# Mutations in a minibinder against 3-isopropylmalate dehydrogenase

The binder covered a largely helical surface of *Shewanella oneidensis* 3-isopropylmalate dehydrogenase, where hydrophobic side chains lay among acidic ones, bordered by loops.

Target sequence: MSYQIAVLAGDGIGPEVMAEARKVLKAVEARFGLNIEYTEYDVGGIAIDNHGCPLPEATLKGCEAADAILFGSVGGPKWEKLPPNEQPERGALLPLRGHFELFCNLRPAKLHDGLEHMSPLRSDISARGFDVLCVRELTGGIYFGKPKGRQGEGESEEAFDTMRYSRREISRIARIAFEAARGRRKKVTSVDKANVLACSVLWRQVVEEVAVDFPDVELEHIYIDNATMQLLRRPDEFDVMLCSNLFGDILSDEIAMLTGSMGLLSSASMNSTGFGLFEPAGGSAPDIAGKGIANPIAQILSAALMLRHSLKQEEAASAIERAVTKALNSGYLTGELLSSDQRHKAKTTVQMGDFIADAVKAGV

Starting binder, 81 residues: SDDDEANRIRLVLAALQMILESFLAQLSPEQQAAVRRFVFSDDDGDLQAALVEVLPEEFQPYARVMRALFRRWRRRLARYQ

Folding the sequences together gives this model.
């Protein structure tokens, strides 16, 4: 069986970190007997330069024919003055998310052994580590609900927004969260504000209904304000955190900060078919592009997410994750993870990718 | 649009404010004032020292994280003004 992957390396450091993710994927293909066919397409700033728009029709059609999108990063100073809808970030990613109805955002965040000192957590708490998957609803809720607007004048002027979720929207995101927890530590913490929000009362009800189909997975409910506090006290007690759009926007940002190594973080945007777009959480970093110093781990871990969630290759994904852990524990760090007095120990982008690919080949 | 994105960011900041108020409600007036000054200041290591003087150690990481979140989202909003 052959998998079809659309590779959208993009701008800045995108191409160079994608090359390392492809190197690791090649090692995975050999070790696990996978047949993956890759087709490269322009996206973002390079697509504007070559085709006059950030998401050419050929790119979109290539993505439609693929099992998944492996995405790098887009944007840079050259395109910042364009109208907002023509800029790489808004002109490519938003249309892709809309076109494929990518309603589920997955954001894993792990405090890696050896990087505990990077965390803002109290040292006795960070010593226990954490590994949290934030599952965020991405296409509904208060950001999209109608009506919204402003009315009145002077002291009487008011603004309003509508938080709206249907049972269908809640059910589909909840189901992905419970399925993800089955492959992890089998706990879902659903985040809401049910003491005051009607949407949260319905959210809680539907999540409980979905949980009946997953009797092997523990379910708890937590209010958003309490969630932000408990992540600092007991982050190791969370596995999968299921969030609405707004609450996930906040919590995923906080969880990323708690790792102290946001440059290592992967992400996915997925729909019910298993199709997804897999990308680093970080940006194109144009100031360091071409210097061979960008950390490729976020892109490599995004490829692992793709293997796990779109290609259903759990063992292959786990091997990449173990190889990354081995690299970090062996002192394979790029300069941004090192203090100034240790920066002479920094590894290059290619050295990082080579080590990780070799670890996969060796059977880690 | 730019207006839609700016509104999204304002909604996040409003939610962060409500979350912060929930935390502040557990604190004395002196502690609340120190946390507010620390979270919303653009600079000043003196504000961190003042915070440490009045806020129990177990809560200090939370004040730092809230400041970081507000600063990131306020910075994002400024691009639309």
């Amino acid at each position: 069986m052959s998998y079809q992957i659309a590779v959208l390396a993009g701008d800045g450091i995108g191409p160079e970190v994608m090359a390392e993710a492809r190197k690791v994927l090649k090692a995975v293909e050999a070790r696990f007997g996978l047949n993956i066919e890759y087709t490269e397409y322009d996206v973002g700033g390079i697509a504007i330069d070559n085709h006059g728009c950030p998401l050419p029709e050929a790119t979109l059609k290539g993505c439609e024919a693929a099992d998944a999108i492996l995405f790098g990063s887009v944007g840079g100073p050259k395109w910042e003055k364009l109208p907002p809808n023509e800029q790489p970030e808004r002109g490519a990613l938003l249309p892709l998310r809309g076109h494929f109805e990518l309603f589920c955002n997955l954001r894993p965040a792990k405090l890696h052994d050896g990087l505990e000192h990077m965390s803002p957590l109290r040292s006795d708490i960070s010593a226990r580590g954490f590994d949290v998957l934030c599952v965020r609803e991405l296409t509904g809720g208060i950001y999209f609900g109608k009506p919204k607007g402003r009315q009145g004048e002077g002291e009487s002027e008011e603004a309003f927004d509508t938080m709206r979720y249907s049972r269908r929207e809640i059910s589909r995101i909840a189901r992905i969260a419970f399925e993800a927890a089955r492959g992890r530590r089998k706990k879902v913490t659903s985040v809401d504000k049910a003491n005051v929000l009607a949407c949260s009362v319905l959210w809680r009800q539907v999540v409980e209904e979905v949980a009946v189909d997953f009797p092997d997975v523990e379910l708890e409910h937590i209010y958003i304000d309490n969630a932000t506090m408990q992540l600092l006290r007991r982050p190791d007690e969370f596995d999968v955190m299921l969030c609405s759009n707004l609450f996930g926007d906040i919590l995923s940002d906080e969880i990323a900060m708690l790792t102290g190594s946001m440059g290592l973080l992967s992400s996915a945007s997925m729909n019910s078919t298993g199709f997804g777009l897999f990308e680093p959480a970080g940006g194109s970093a144009p100031d360091i592009a071409g210097k061979g110093i960008a950390n490729p781990i976020a892109q490599i871990l995004s490829a692992a997410l793709m293997l796990r969630h779109s290609l259903k290759q759990e063992e292959a994904a786990s091997a990449i994750e173990r190889a990354v852990t081995k690299a970090l524990n062996s002192g394979y760090l790029t300069g941004e993870l090192l203090s100034s007095d240790q920066r002479h120990k920094a590894k290059t982008t290619v050295q990082m990718g080579d080590f990780i690919a070799d670890a996969v080949k060796a059977g880690v | 649009s730019d207006d839609d994105e700016a509104n999204r960011i304002r909604l996040v900041l409003a939610a962060l404010q409500m979350i912060l108020e929930s935390f502040l409600a557990q604190l004395s007036p002196e502690q609340q004032a120190a946390v507010r000054r620390f979270v919303f200041s653009d600079d000043d290591g003196d504000l961190q020292a003042a915070l440490v003087e009045v806020l129990p150690e177990e809560f200090q990481p939370y004040a730092r994280v809230m400041r970081a979140l507000f600063r990131r989202w306020r910075r994002r909003l400024a691009r639309y003004q």

Binder helix 1 ran from the target's Ile142 and Tyr143 loop toward target Asp225. Binder helix 4 lay across target Thr228, Leu232, Asp253 and Met257. The structures and all effects on binding were computed, not measured. Each variant carried two binder mutations and was compared with the running best, initially the starting design.

## Ser22Gly and Arg72Glu

Ser22 hydrogen-bonded to target Asp225, while Arg72 formed a salt bridge with target Asp253 and lay against Met257. In the double mutant, predicted binding was greatly diminished, and the starting design was retained.

Gly22 only grazed Asp225, and Glu72 only grazed Met257, although binder Arg76 picked up a salt bridge to Asp253. Losing the hydroxyl and placing an acid near an acidic surface could each have contributed.

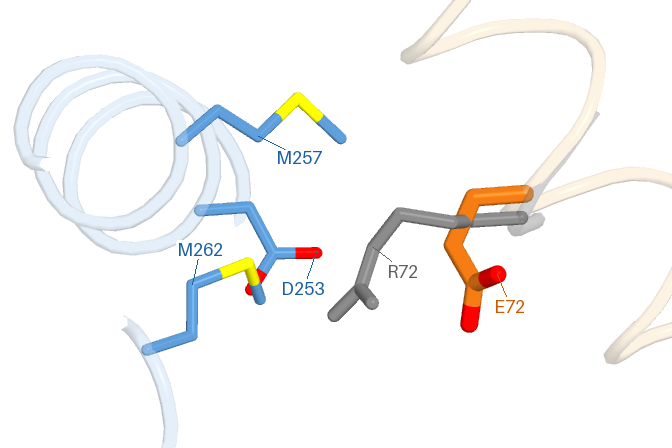
Arg72Glu with target Asp253, Met257 and Met262; in the close-ups, the old side chain is gray, the new one orange and target residues blue. In every panel, a dashed line is a polar contact in that particular model; some don't hold up in repeat predictions, and the text doesn't count them.

## Asp2Gln and Leu69Phe

Asp2 brushed target Pro84 and Arg90, and Leu69 packed against target Asp253, Glu254 and Met257. Once both mutations were made, the modelled interaction was weakened, and neither was kept.

Gln2 rested on Pro84, Phe69 kept the leucine's partners, and binder Asn7 gained a hydrogen bond to target Asp161. These contacts did not explain the decline.

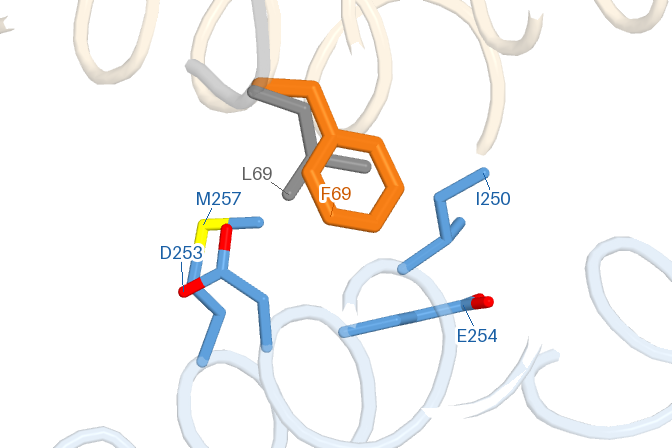
Leu69Phe with target Ile250, Asp253, Glu254 and Met257.

## Asn7Arg and Val65Leu

Asn7 had no stable contact with the target, while Val65 sat against target Pro120 and Glu254. The pair was a predicted gain for binding and became the running best.

Arg7 formed a salt bridge with target Asp161, hydrogen-bonded to the backbone of target Tyr143, and lay against target Lys148 despite their shared charge. Leu65 exchanged Pro120 for target Leu232, and binder Arg76 bridged to target Asp253. Both longer side chains probably reached partners that suited them, but their contributions were not separated.

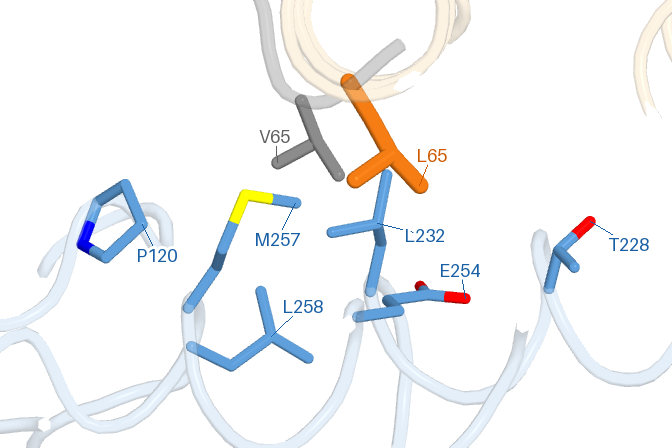
Val65Leu with target Pro120, Thr228, Leu232, Glu254, Met257 and Leu258.

## Asp2Ser and Tyr62His

Asp2 now rested on target Pro84. Tyr62 hydrogen-bonded to target Thr228 and packed against it, Met229 and Leu232. Computed affinity after these mutations stood far below that of the running best, and the variant was dropped.

No reliable binding arrangement emerged. The smaller, more polar histidine may have covered the hydrophobic patch poorly, although Ser2 could also have mattered.

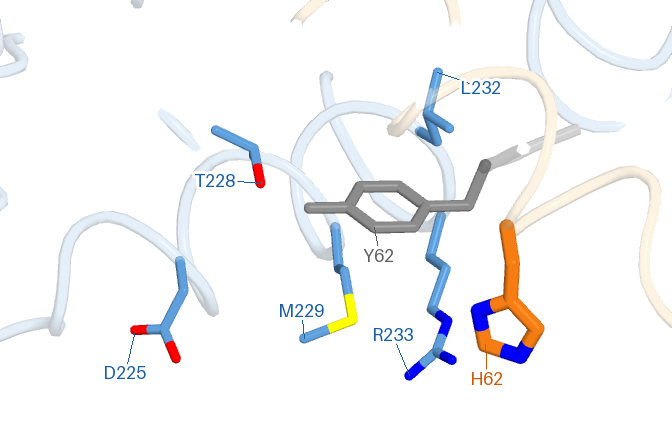
Tyr62His, overlaid on the earlier pose, with target Asp225, Thr228, Met229, Leu232 and Arg233.

## Asp2Ser and Leu11Tyr

The same mutation of Asp2, next to target Pro84, was paired with one at Leu11, which nestled against target Ile142, Tyr143 and Asp161. This mutant's predicted binding was sharply reduced, and it was discarded.

Ser2 made no lasting contact. Tyr11 hydrogen-bonded to Asp161 but left Ile142 and Tyr143, the binder shifted, and binder Ala68 lost target Met257. The ring may have been too bulky for the site.

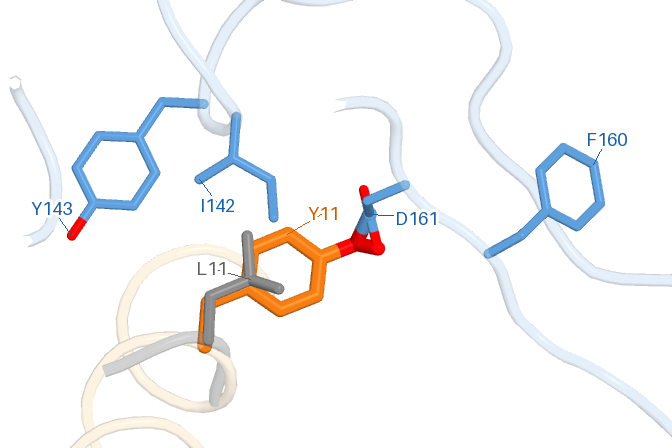
Leu11Tyr with target Ile142, Tyr143, Phe160 and Asp161.

## Arg8His and Tyr80Ile

Arg8 lay on target Tyr143 and formed a salt bridge with target Asp249, close to the positively charged target Arg136. Tyr80 had no consistent partner. With both replaced, the modelled interaction was severely undermined, and the running best stood.

His8 kept Tyr143 but lost the salt bridge, and Ile80 also lacked a stable contact. Binder Arg72 gained packing against target Asp253. The likeliest cause was that histidine, shorter and mostly neutral, could not pair with Asp249.

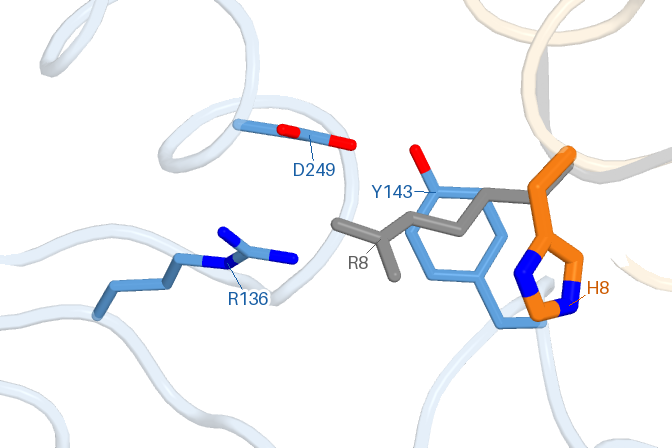
Arg8His with target Arg136, Tyr143 and Asp249.

## Ser1Ala and Ala68Ile

Ser1 made a backbone hydrogen bond to target Arg90, and Ala68 touched target Met257. These mutations were a predicted loss for binding and were not adopted.

Ala1 kept the hydrogen bond and added contact with target Pro84, while Ile68 still met Met257. The contacts offered no clear cause, although β-branched residues such as isoleucine suit helices less well than alanine.

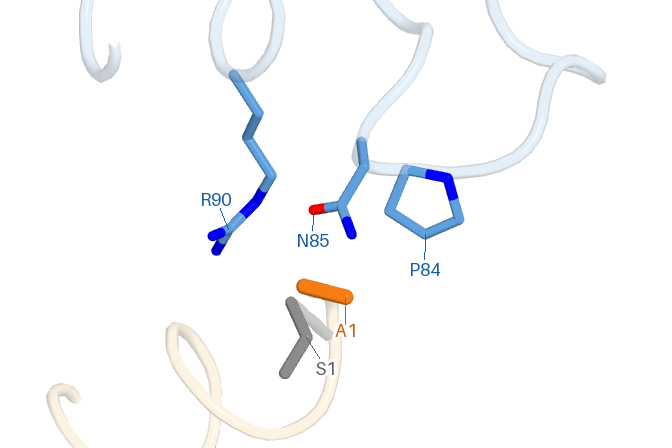
Ser1Ala with target Pro84, Asn85 and Arg90.

## Asp2Gly and Leu11Lys

Asp2 contacted target Pro84, and Leu11 contacted target Ile142, Tyr143 and Asp161. Expected affinity after the two mutations was roughly level with that of the running best, which was retained.

Gly2 only skimmed target Pro84 and Arg90. Lys11 preserved the leucine's packing and added a salt bridge to Asp161, but came near target Lys148. Its aliphatic stem probably stood in for leucine, while attraction and repulsion at its tip may have offset each other.

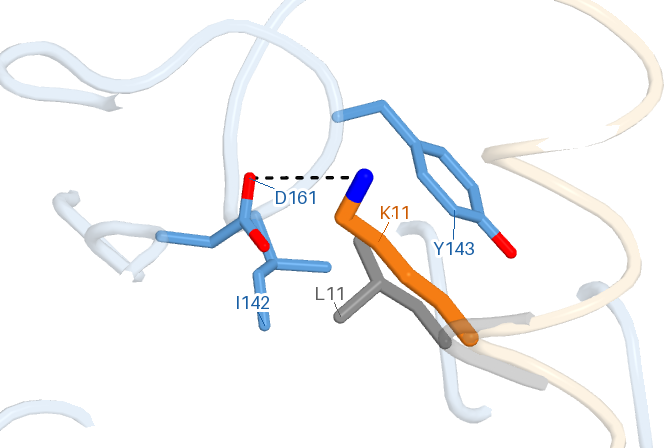
Leu11Lys with target Ile142, Tyr143 and Asp161.

## Leu65Gln and Leu69Met

Leu65 packed against target Leu232 and Glu254, and Leu69 against target Met257. In this mutant, computed binding was much diminished, and both leucines stayed.

The binder could not be placed with confidence. A polar amide beside Leu232 was a plausible cause, though the more flexible methionine may have shared responsibility.

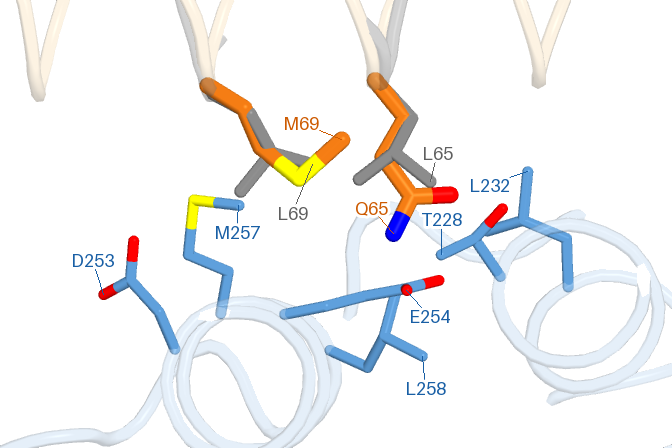
Leu65Gln and Leu69Met, overlaid on the earlier pose, with target Thr228, Leu232, Asp253, Glu254, Met257 and Leu258.

## Ala68Val and Arg76His

Ala68 lay against target Met257, and Arg76 formed a salt bridge with target Asp253. Once they were mutated, the predicted interaction was greatly weakened, and the variant was set aside.

The position of the binder was uncertain. Histidine probably could not replace arginine's charge and reach, and valine, like the earlier isoleucine, introduced β-branching into the helix.

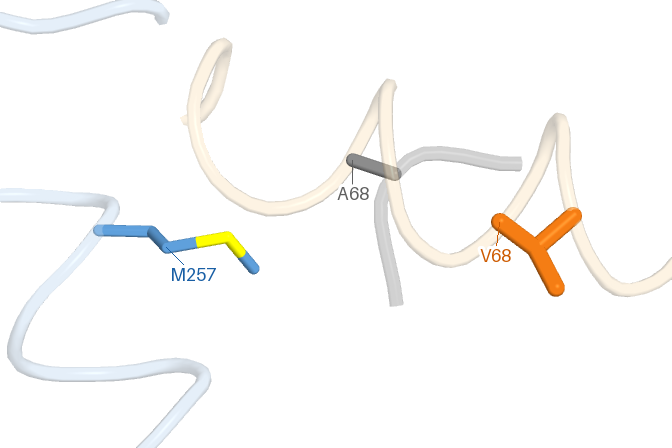
Ala68Val, overlaid on the earlier pose, with target Met257.

## Arg8Leu and Leu11Asn

Arg8 engaged target Tyr143 and Asp249, while Leu11 met target Ile142, Tyr143 and Asp161. The combination was a large predicted loss for binding and was not carried forward.

No dependable pose was obtained. Leu8 could not form a salt bridge, and Asn11 offered little nonpolar surface, so two neighboring anchors may have been lost together.

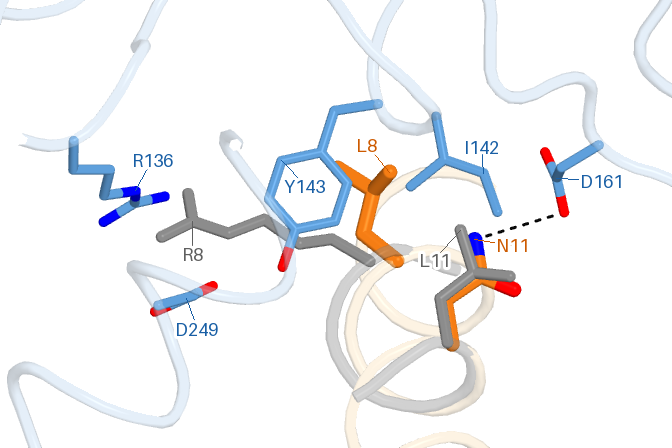
Leu11Asn and Arg8Leu with target Arg136, Ile142, Tyr143, Asp161 and Asp249.

## Val12Ile and Arg76Ala

Val12 lightly touched target Tyr143, Leu246, Asp249 and Ile250, and Arg76 paired with target Asp253. Modelled affinity after these mutations stood far below that of the running best, which remained unchanged.

The binding arrangement was again unresolved. Both replacements of Arg76 had accompanied steep declines, suggesting that its salt bridge mattered, although crowding by Ile12 could not be excluded.

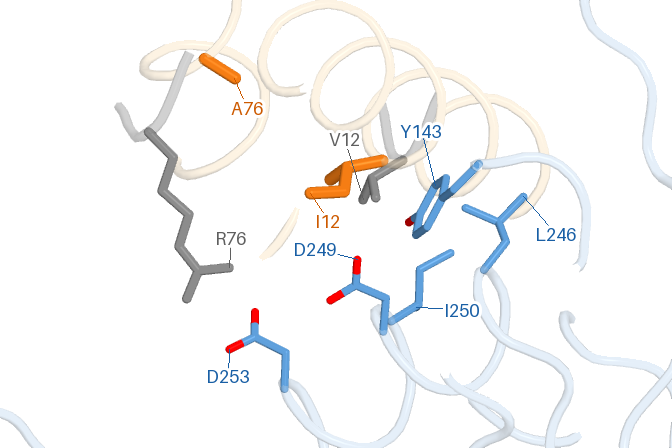
Val12Ile and Arg76Ala, overlaid on the earlier pose, with target Tyr143, Leu246, Asp249, Ile250 and Asp253.

## Glu58Asp and Pro61Ala

Glu58 had no persistent target contact, and Pro61 just reached target Leu232. In the double mutant, predicted binding was enhanced, making it the running best.

Asp58 formed a salt bridge with target Arg233, and binder Phe59 gained packing against target Met229. Ala61 still only brushed Leu232. The shorter acid may have been better positioned, and removing proline may have let the start of helix 4 settle; neither mutation was tested alone.

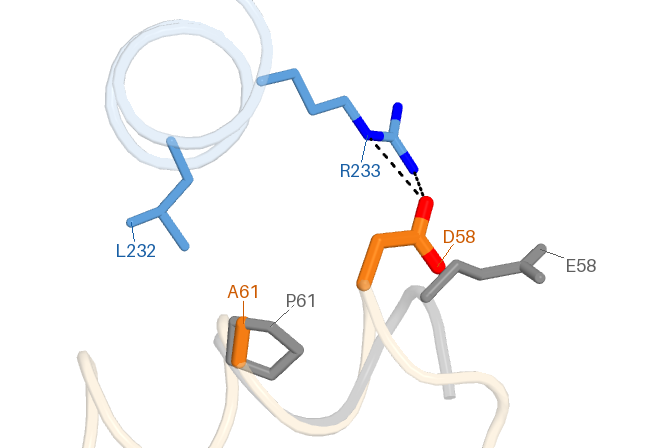
Glu58Asp and Pro61Ala with target Leu232 and Arg233.

## Glu5Arg and Leu11Ser

Glu5 formed a salt bridge with target Arg90, and Leu11 packed against target Ile142 and Tyr143. Once both were changed, the computed interaction was undermined, and the variant was dropped.

Arg5 lay against the like-charged Arg90, and Ser11 only grazed target Tyr143, Asp161 and Leu246. Binder Val12 gained target Ile250, but binder Asp2 lost target Pro84, and binder Arg7 lost its hydrogen bonds to the Ile142 and Tyr143 backbone. Repulsion and reduced packing probably loosened this end of helix 1.

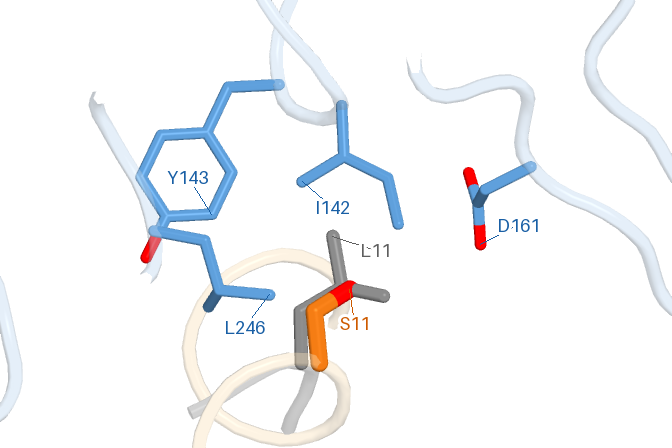
Leu11Ser with target Ile142, Tyr143, Asp161 and Leu246.

## Leu11Tyr and Leu16Phe

Leu11 rested on target Ile142 and Tyr143, and Leu16 on target Ile250. The pair was a large predicted loss for binding and was not kept.

The binder had no well-defined placement. Either ring may have overfilled its site, consistent with the earlier Leu11Tyr variant.

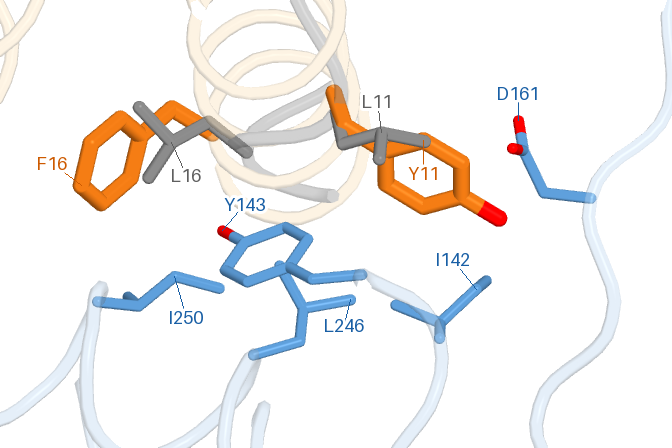
Leu11Tyr and Leu16Phe with target Ile142, Tyr143, Asp161, Leu246 and Ile250.

## The overall best design

The best design carried Asn7Arg, Val65Leu, Glu58Asp and Pro61Ala. Its interface was modelled with confidence, and its predicted binding far exceeded that of the starting design.

Final binder: SDDDEARRIRLVLAALQMILESFLAQLSPEQQAAVRRFVFSDDDGDLQAALVEVLPEDFQAYARLMRALFRRWRRRLARYQ

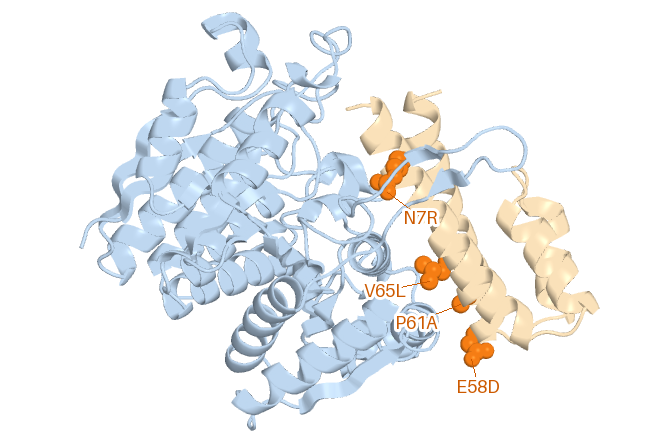
The final complex, with the target pale blue, the binder pale orange and side chains that differ from the start as orange spheres.

## What the predictions favored

The predictions favored complementary charges around a close-fitting hydrophobic center, although paired mutations left individual contributions uncertain. Binder arginines suited the target's acids: Arg7 at Asp161, Arg8 at Asp249, and Arg72 and Arg76 at Asp253. Binder Glu5 and Asp58 paired with target Arg90 and Arg233, while binder Ser22 and Trp73 hydrogen-bonded to target Asp225 and Asp253.

Binder position 11 appeared to need a long aliphatic side chain, leucine or lysine, against target Ile142 and Tyr143. Binder Tyr62 covered target Thr228, Met229 and Leu232, and binder leucines 16, 65 and 69 met target Ile250, Leu232 and Met257, respectively.

The predictions argued against reversing paired charges, shortening the interface arginines, and placing aromatic rings at binder positions 11, 16 or 69. They also disfavored small polar residues at 11, histidine at 62, glutamine at 65 and β-branched residues at 68.